# A helical minibinder against carbonic anhydrase

The starting design was a 76-residue, three-helix minibinder that laid its first two helices across the strands and loops of its target, carbonic anhydrase.

Target sequence: MSRERSYAFEGEEPEIDGSARVSRESTLVGDVRVAADASVWPGAVLRGDIGPVSVGERSHVGDNATIHSSTLGDRVMIGHGAVLNDATVEDGALVGFNASINSHVTVGAGSIVASGTTVPEGYEIPEKSFVRGVPAEVTPLSETTIDPEEIFEEHSSGAYTDLAERHDELFE

Starting binder sequence: SKKEAEEAVEYAMEKANDLIQKAFNKGSKHRGYLEEEAMSLVEELAEKIVEGKDVKAVKKEFDEKFAKLEKFSDEH

Predicted starting complex, target first:
């Protein structure tokens, strides 16, 4: 039995795993697959009528998010109001509130797209990145703005105690 | 370290996802608030890490804030 707001399109209809929880206030159209333990929140729109939409295991699609023709991996969090068009969001990634992910974007595994970000068409975001801004700027989670303490230690050869000895050499 | 930063983010993401799913599964009337706060805490943690803040301190701050959110969830 089909649920309310779940529509077939050209012979393809949404397929929802028995353990998934899909709000009756969400709208699903066409080739949409929602995997085990995933959740689709009220007001979300998943449209698989041009290209397929898949929501991986243990992922959630937040309130009023709009997902067109996009592949979401496992453990993906899509914040409320986000808009995804023809995008791939890999496992464990987070797309923040009201972010816009444009066509042919890949959000790499474990990456975080900050709330309000606009990711231009064609961006290939590496895994484990932090993404923010309009247009988006990408920073690997392993790369930071220069940490004064870290740089000072490396530049100073490992100890604050060396500063005194180096100064003595300069003032001989 | 790189590994510590990646592990802290992954930890925070899992904590947030777990809380959000539980709130949704039990039909909490506060589930929108819980989602917003949990995901915002993850985003804040990630932002501080990329800004070069001490990872252990950032994770401790996250844990303290997240525990308050979990307590709210348990009480409501």
């Amino acid at each position: 039995m089909s649920r309310e707001r779940s529509y077939a399109f050209e012979g393809e209809e949404p397929e929802i795993d028995g353990s998934a929880r899909v709000s009756r206030e969400s709208t699903l159209v066409g080739d949409v697959r929602v995997a085990a333990d995933a959740s689709v929140w009220p007001g979300a729109v998943l449209r698989g009528d041009i290209g397929p939409v898949s929501v991986g295991e243990r992922s959630h699609v937040g309130d009023n998010a709009t997902i067109h023709s996009s592949t979401l991996g496992d453990r993906v969090m899509i914040g409320h109001g986000a808009v995804l068009n023809d995008a791939t969001v890999e496992d464990g990634a987070l797309v923040g509130f009201n972010a816009s992910i444009n066509s042919h974007v890949t959000v790499g595994a474990g990456s975080i797209v900050a709330s309000g970000t606009t990711v231009p068409e064609g961006y290939e975001i590496p895994e484990k990145s932090f993404v923010r801004g309009v247009p988006a700027e990408v920073t690997p989670l392993s790369e930071t703005t220069i940490d004064p303490e870290e740089i000072f230690e490396e530049h100073s050869s490992g100890a604050y105690t060396d500063l005194a000895e180096r100064h003595d050499e300069l003032f001989e | 370290s790189k590994k510590e930063a990646e592990e802290a983010v992954e930890y925070a993401m899992e904590k947030a996802n777990d809380l959000i799913q539980k709130a949704f599964n039990k039909g909490s009337k506060h589930r929108g608030y819980l989602e917003e706060e949990a995901m915002s805490l993850v985003e804040e943690l990630a932002e501080k890490i990329v800004e070069g803040k001490d990872v252990k301190a950032v994770k401790k701050e996250f844990d303290e804030k997240f525990a308050k959110l979990e307590k709210f969830s348990d009480e409501h």

In the middle of the interface, the binder's Met13 and Met39 shared a largely hydrophobic patch around the target's Met77 and Leu94. At one end, binder Ile20, Phe24, Arg31 and Glu35 gathered around target Trp41. At the other, binder Ala46, Glu47 and Val50 rested on target Phe130. Between them, binder Glu43 hydrogen-bonded to target Ser115.

Every structure and every effect on binding described here came from computational prediction, and none was measured. Each design was made by mutating the baseline, the best binder up to that point, and was compared with it.

## Design 1: valine in place of Met39, tryptophan in place of Val50, glutamine in place of Gly52

These mutations were predicted to weaken binding, and the starting design remained the baseline. Valine kept methionine's contacts with target Leu94 and Phe97 but fell short of Met77 and Gly79. The tryptophan spread onto target Lys128 and Ser129 and hydrogen-bonded to the backbone of Thr139, while the loop glutamine only grazed Ile146. Lost central packing may have outweighed the gains at the edge, although the mutations were not separated.

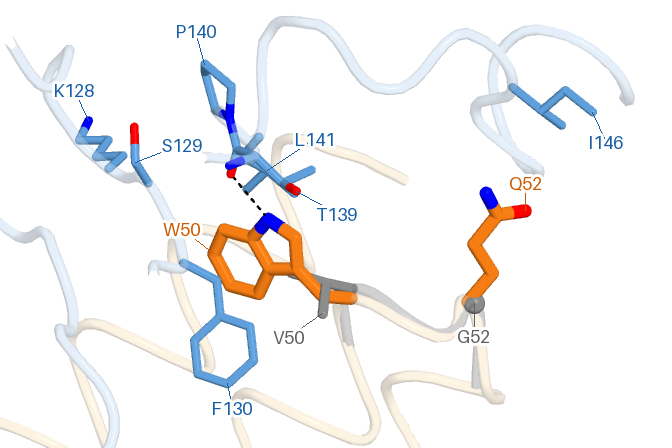
Tryptophan in place of Val50 and glutamine in place of Gly52 near target Phe130, Thr139 and Ile146, with old side chains gray, new ones orange and target residues blue. Dashes in these pictures mark polar contacts in a single prediction; some don't hold up in repeat predictions, and the text doesn't count them.

## Design 2: glutamate in place of Met39

Predicted binding weakened with this single mutation, which was dropped. Glutamate gained a hydrogen bond to target His60 but, like valine, gave up Met77 and Gly79. Binder Ala16 also lost touch with target Met77. A carboxylate is costly to strip of water, so it was probably a poor substitute for a flexible, nonpolar chain lying against target Leu94 and Phe97.

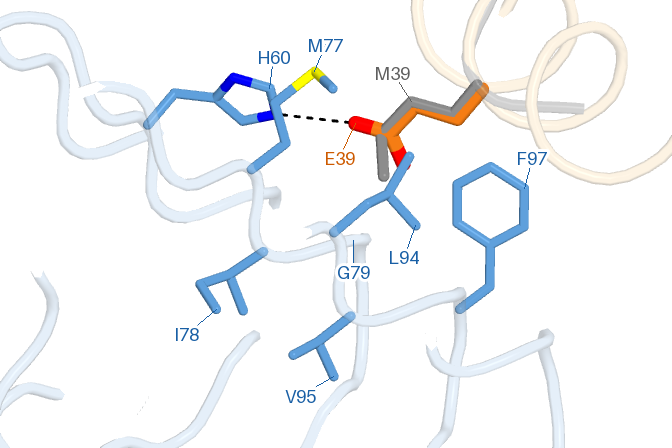
Glutamate in place of Met39, among target His60, Met77, Gly79, Leu94 and Phe97.

## Design 3: phenylalanine in place of Glu36

The mutation left predicted binding about the same and was not kept. On the second helix, the glutamate had lain against target His80 and Phe97. The new ring touched only Phe97, while the binder's neighboring Glu35 picked up a hydrogen bond to His80. Pairing two aromatic rings seemed to bring no net benefit here.

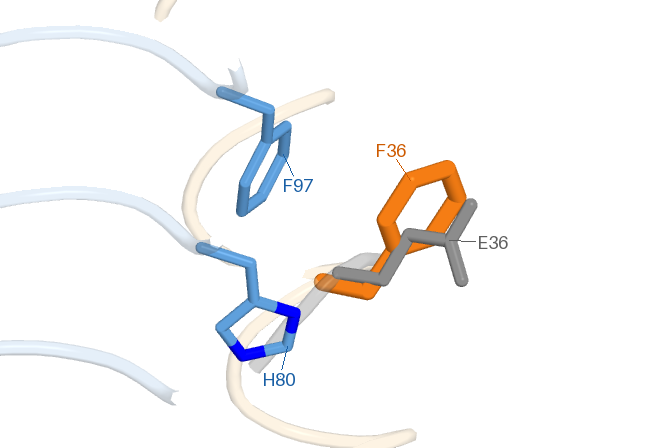
Phenylalanine in place of Glu36, beside target His80 and Phe97.

## Design 4: leucine in place of Met13, leucine in place of Arg31, glutamate in place of Lys53

Binding was predicted to change little, so the baseline stood. Leu13 retained target Leu94 and Ile112 and exchanged Met77 and Ala93 for Gly110. Leu31 packed against target Trp41 as the arginine had, but binder Ile20 and Glu35 lost that ring, and Glu35 lost its hydrogen bond to target His60. Loop position 53 stayed clear of the target. A gain in one place could have hidden a loss in another.

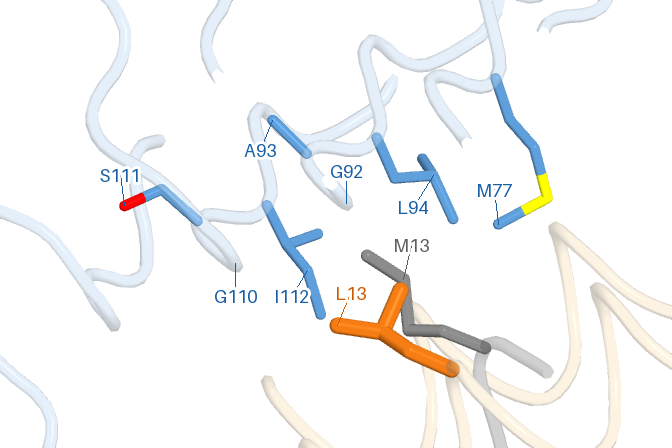
Leucine in place of Met13, with target Met77, Leu94, Gly110 and Ile112.

## Design 5: histidine in place of Glu6, isoleucine in place of Met13, histidine in place of Ala46

This combination was predicted to weaken binding severely and was set aside. The binder could not be placed reliably, leaving only the old contacts to reason from. Glu6 had formed a salt bridge with target Lys128, Met13 had occupied the central patch, and Ala46 had sat against target Phe130. Losing the charge pair, branching close to the backbone at 13, or crowding Phe130 with a ring could each have contributed.

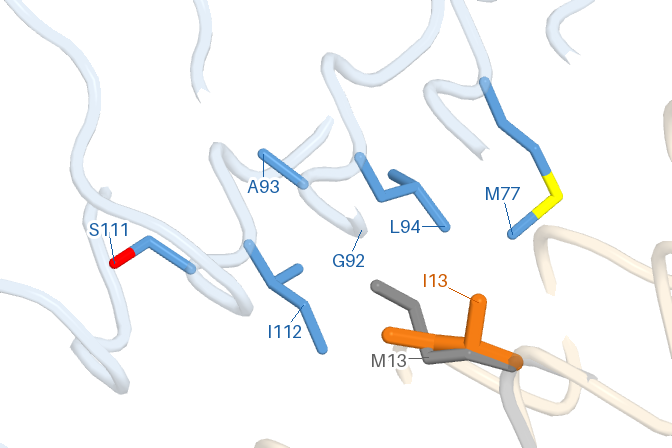
Isoleucine in place of Met13, laid onto the earlier design's pose near target Met77, Leu94 and Ile112.

## Design 6: leucine in place of Met13

On its own, leucine was predicted to strengthen binding, and this design became the baseline. It traded target Ala93 for Gly110 while keeping Leu94, Ile112 and, this time, Met77. Leucine suits a helix and has less conformational freedom to lose than methionine, which may explain its advantage on this patch. The result also suggested that the accompanying mutations in design 4 had cancelled its benefit.

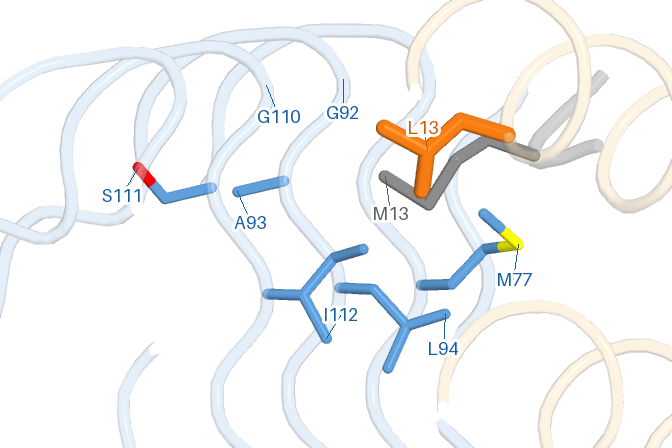
Leucine in place of Met13, against target Met77, Leu94, Gly110 and Ile112.

## Design 7: tyrosine in place of Glu6, glutamate in place of Leu13, alanine in place of Glu43

Predicted binding fell sharply, and the mutations were discarded. No dependable pose emerged. Tyrosine could not reproduce the salt bridge to target Lys128, glutamate brought a charge to the position facing Leu94 and Ile112, and alanine removed the side chain that had hydrogen-bonded to Ser115. Any of these might have been damaging.

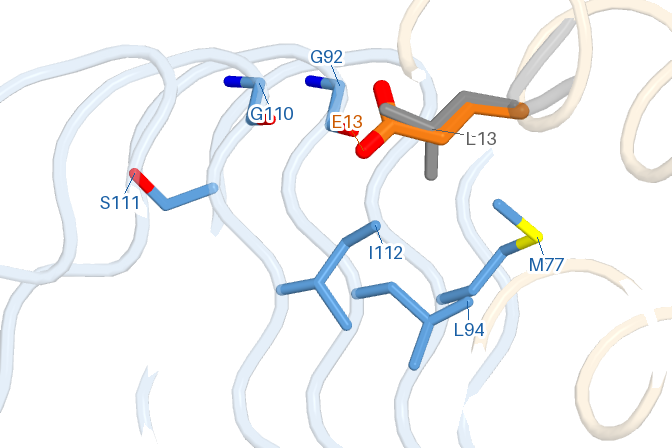
Glutamate in place of Leu13, laid onto the earlier design's pose near target Met77, Leu94 and Ile112.

## Design 8: valine in place of Asp18, isoleucine in place of Gly27, alanine in place of Glu43

Here the prediction was for much weaker binding, and design 6 remained the baseline. The binder's placement was again uncertain. Asp18 had paired with target Arg58, and Glu43 had bonded to both the side chain and backbone of target Ser115. Gly27 had made no lasting contact, though isoleucine might have strained its loop. Sharing Ala43 with design 7 cast suspicion on that mutation without isolating it.

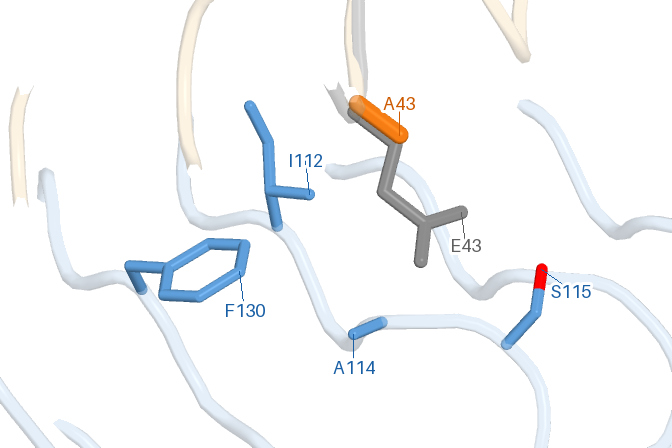
Alanine in place of Glu43, laid onto the earlier design's pose beside target Ala114 and Ser115.

## Design 9: asparagine in place of Gln21, aspartate in place of Glu51, leucine in place of Phe62

Together these were predicted to strengthen binding, and all were carried into a new baseline. Gln21 had been hydrogen-bonded to the backbone of target Asp37, whereas the shorter asparagine bonded to the backbone of Arg58. Asp51 formed a salt bridge with target Arg132, which the glutamate had only brushed. Position 62, on the third helix, had no persistent target contact with either residue. Shorter polar side chains may have met their partners more easily, but no single mutation could be credited.

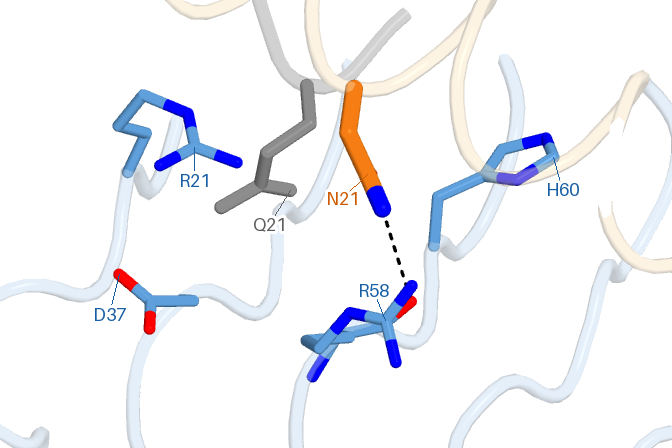
Asparagine in place of Gln21, with target Arg21, Asp37, Arg58 and His60.

## Design 10: threonine in place of Ser1, leucine in place of Phe24, glutamate in place of Asp54

Weaker binding was predicted, and the mutations were not retained. Only position 24 engaged the target, where leucine kept Trp41 but swapped Ser39 for Arg21. The binder shifted, separating its Leu13 from target Met77 and breaking the hydrogen bonds from its Asn21 to target Arg58 and its Glu35 to target His60. The broad phenylalanine ring may have seated this end better than leucine could.

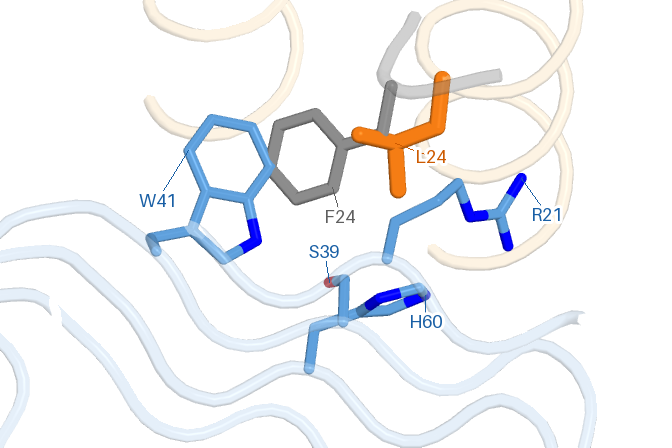
Leucine in place of Phe24, near target Arg21, Ser39 and Trp41.

## Design 11: tyrosine in place of Glu4, serine in place of Glu35, asparagine in place of Glu43

The set was predicted to weaken binding, leaving the baseline unchanged. Position 4 stayed off the interface. Serine lost the glutamate's hydrogen bond to target His60 and scarcely reached Trp41. Asparagine still bonded to the backbone of target Ser115 but no longer to its hydroxyl. The binder also moved, taking its Leu13 off target Met77. The glutamates' reach probably mattered at one or both of these second-helix positions.

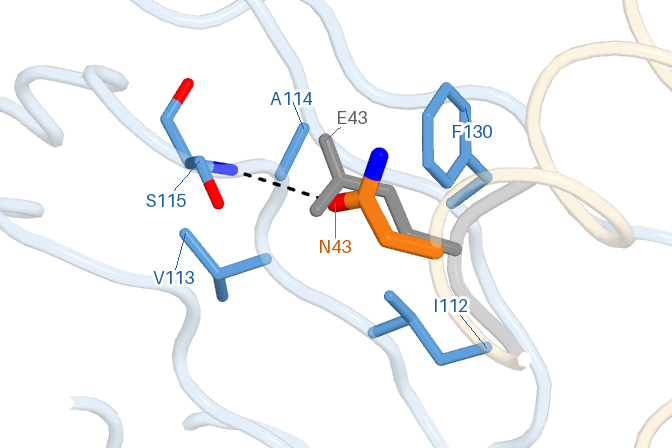
Asparagine in place of Glu43, beside target Ala114 and Ser115.

## Design 12: aspartate in place of Asn17, isoleucine in place of Met39, tyrosine in place of Lys56

A large loss of binding was predicted, and the design was dropped. Asp17 replaced asparagine's hydrogen bonds to target Arg58 with salt bridges to Arg58 and Arg75, and position 56 remained out of contact. Isoleucine lost target Met77 and Gly79, as the other replacements for Met39 had, and the pose shifted. The new charge pairs did not rescue a design that may chiefly have lacked methionine's reach.

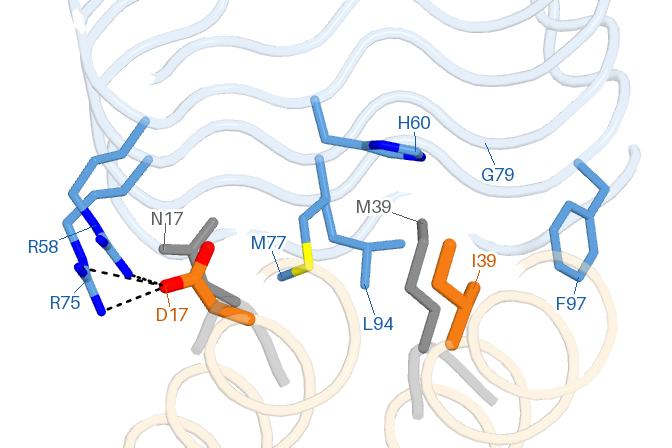
Isoleucine in place of Met39 and aspartate in place of Asn17, with target Arg58, Arg75, Met77, Leu94 and Phe97.

## Design 13: arginine in place of Phe24, arginine in place of Glu47, lysine in place of Ile49

These mutations were predicted to weaken binding greatly and went no further. Arg24 only skimmed target Ser39 and Trp41, where phenylalanine had packed. Arg47 kept target Phe130 but lost the salt bridge to Arg132, and Lys49 settled against Leu141. As the binder moved, its first helix lost target Ile112, Lys128 and Ser142. Added positive charge near target Arg21 and Arg132 plausibly compounded the loss of the ring.

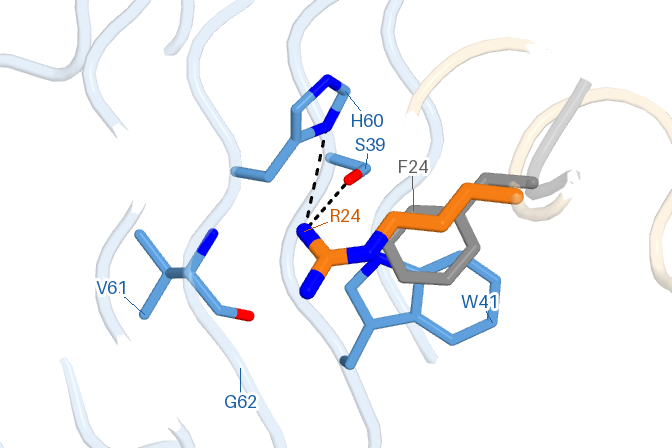
Arginine in place of Phe24 near target Ser39, Trp41 and His60, with the old binder laid onto the new pose.

## Design 14: serine in place of Ile20, glutamine in place of Asn25, tyrosine in place of Asp51

Binding was predicted to be far weaker, so design 9 stayed the baseline. Ile20 had packed against target Trp41 and His60, a space serine was probably too small and polar to fill. Gln25 lost a faint contact with target Arg21, and Tyr51 replaced the salt bridge to Arg132 with a hydrogen bond. The pose changed, and binder Leu13 left target Met77. Lost packing at position 20 seemed the likeliest cause, though it was not tested alone.

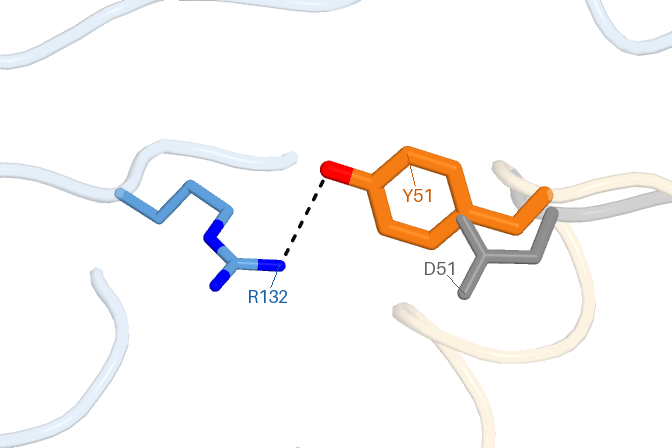
Tyrosine in place of Asp51 beside target Arg132, with the old binder laid onto the new pose.

## Design 15: histidine in place of Val50

Histidine was predicted to weaken binding and was not adopted. It kept valine's contacts with target Phe130 and Thr139 and added a hydrogen bond to Arg132, while binder Asp51 lost its salt bridge to that arginine. A compact hydrophobic side chain may simply have suited this spot better than a polar ring.

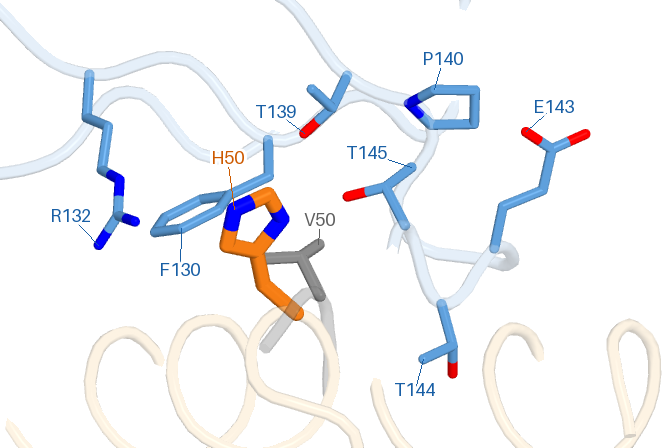
Histidine in place of Val50, among target Phe130, Arg132 and Thr139.

## Design 16: leucine in place of Asp51

Predicted binding was essentially unchanged, and the baseline kept its aspartate. Leucine gave up the salt bridge to target Arg132 and only grazed Thr145. That bridge therefore appeared dispensable, perhaps because binder Glu47 also paired with the arginine. Its formation or loss alone was unlikely to explain designs 9, 14 or 15.

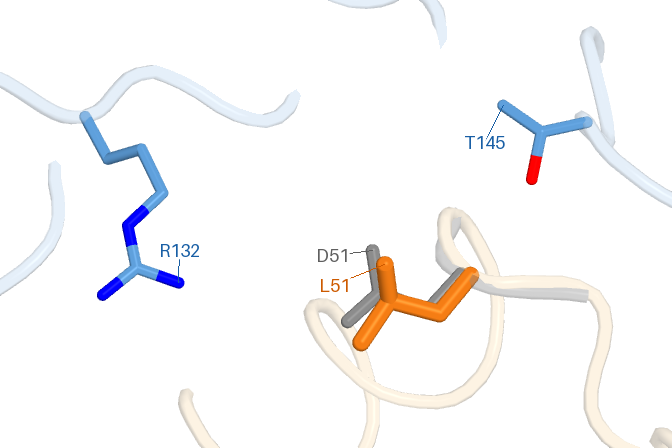
Leucine in place of Asp51, near target Arg132 and Thr145.

## The best design and what the target wants

Design 9 was the best overall, with a confidently modelled interface and stronger predicted binding than the start. It carried leucine in place of Met13, asparagine in place of Gln21, aspartate in place of Glu51 and leucine in place of Phe62.

Final binder sequence: SKKEAEEAVEYALEKANDLINKAFNKGSKHRGYLEEEAMSLVEELAEKIVDGKDVKAVKKELDEKFAKLEKFSDEH

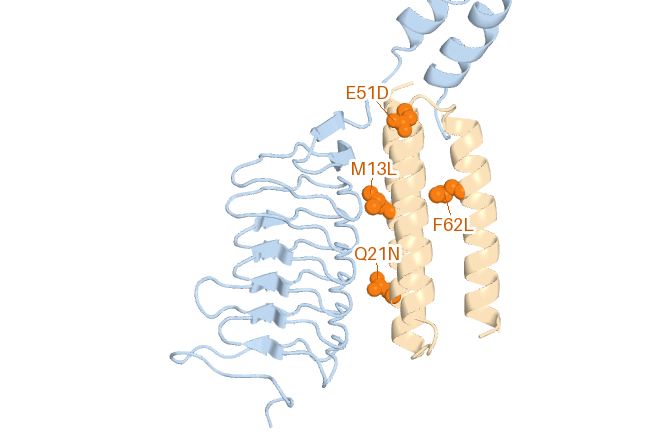
The whole final complex, with the target pale blue, the binder pale orange and the side chains that differ from the start as orange spheres.

The predictions favored a nonpolar center over target Met77, Leu94, Phe97 and Ile112, with leucine at binder position 13 and a long, unbranched methionine at 39. Single mutations supported both choices, as they did valine over histidine at 50, against target Phe130. Evidence from combined mutations favored isoleucine at 20 and phenylalanine at 24 to cover target Trp41.

Around this packing, again judging from combinations, the predictions favored glutamates at binder positions 35 and 43, long enough to reach target His60 and Ser115, and asparagine at 21 for the backbone of target Arg58. Acidic residues at binder positions 6, 18 and 47 complemented target Lys128, Arg58 and Arg132, while positions 36 and 51 each tolerated a hydrophobic replacement. The changes to avoid, on these predictions, were charge in the hydrophobic center, positive residues facing the target's arginines, and shorter side chains that surrendered packing, even where the design gained a hydrogen bond or salt bridge.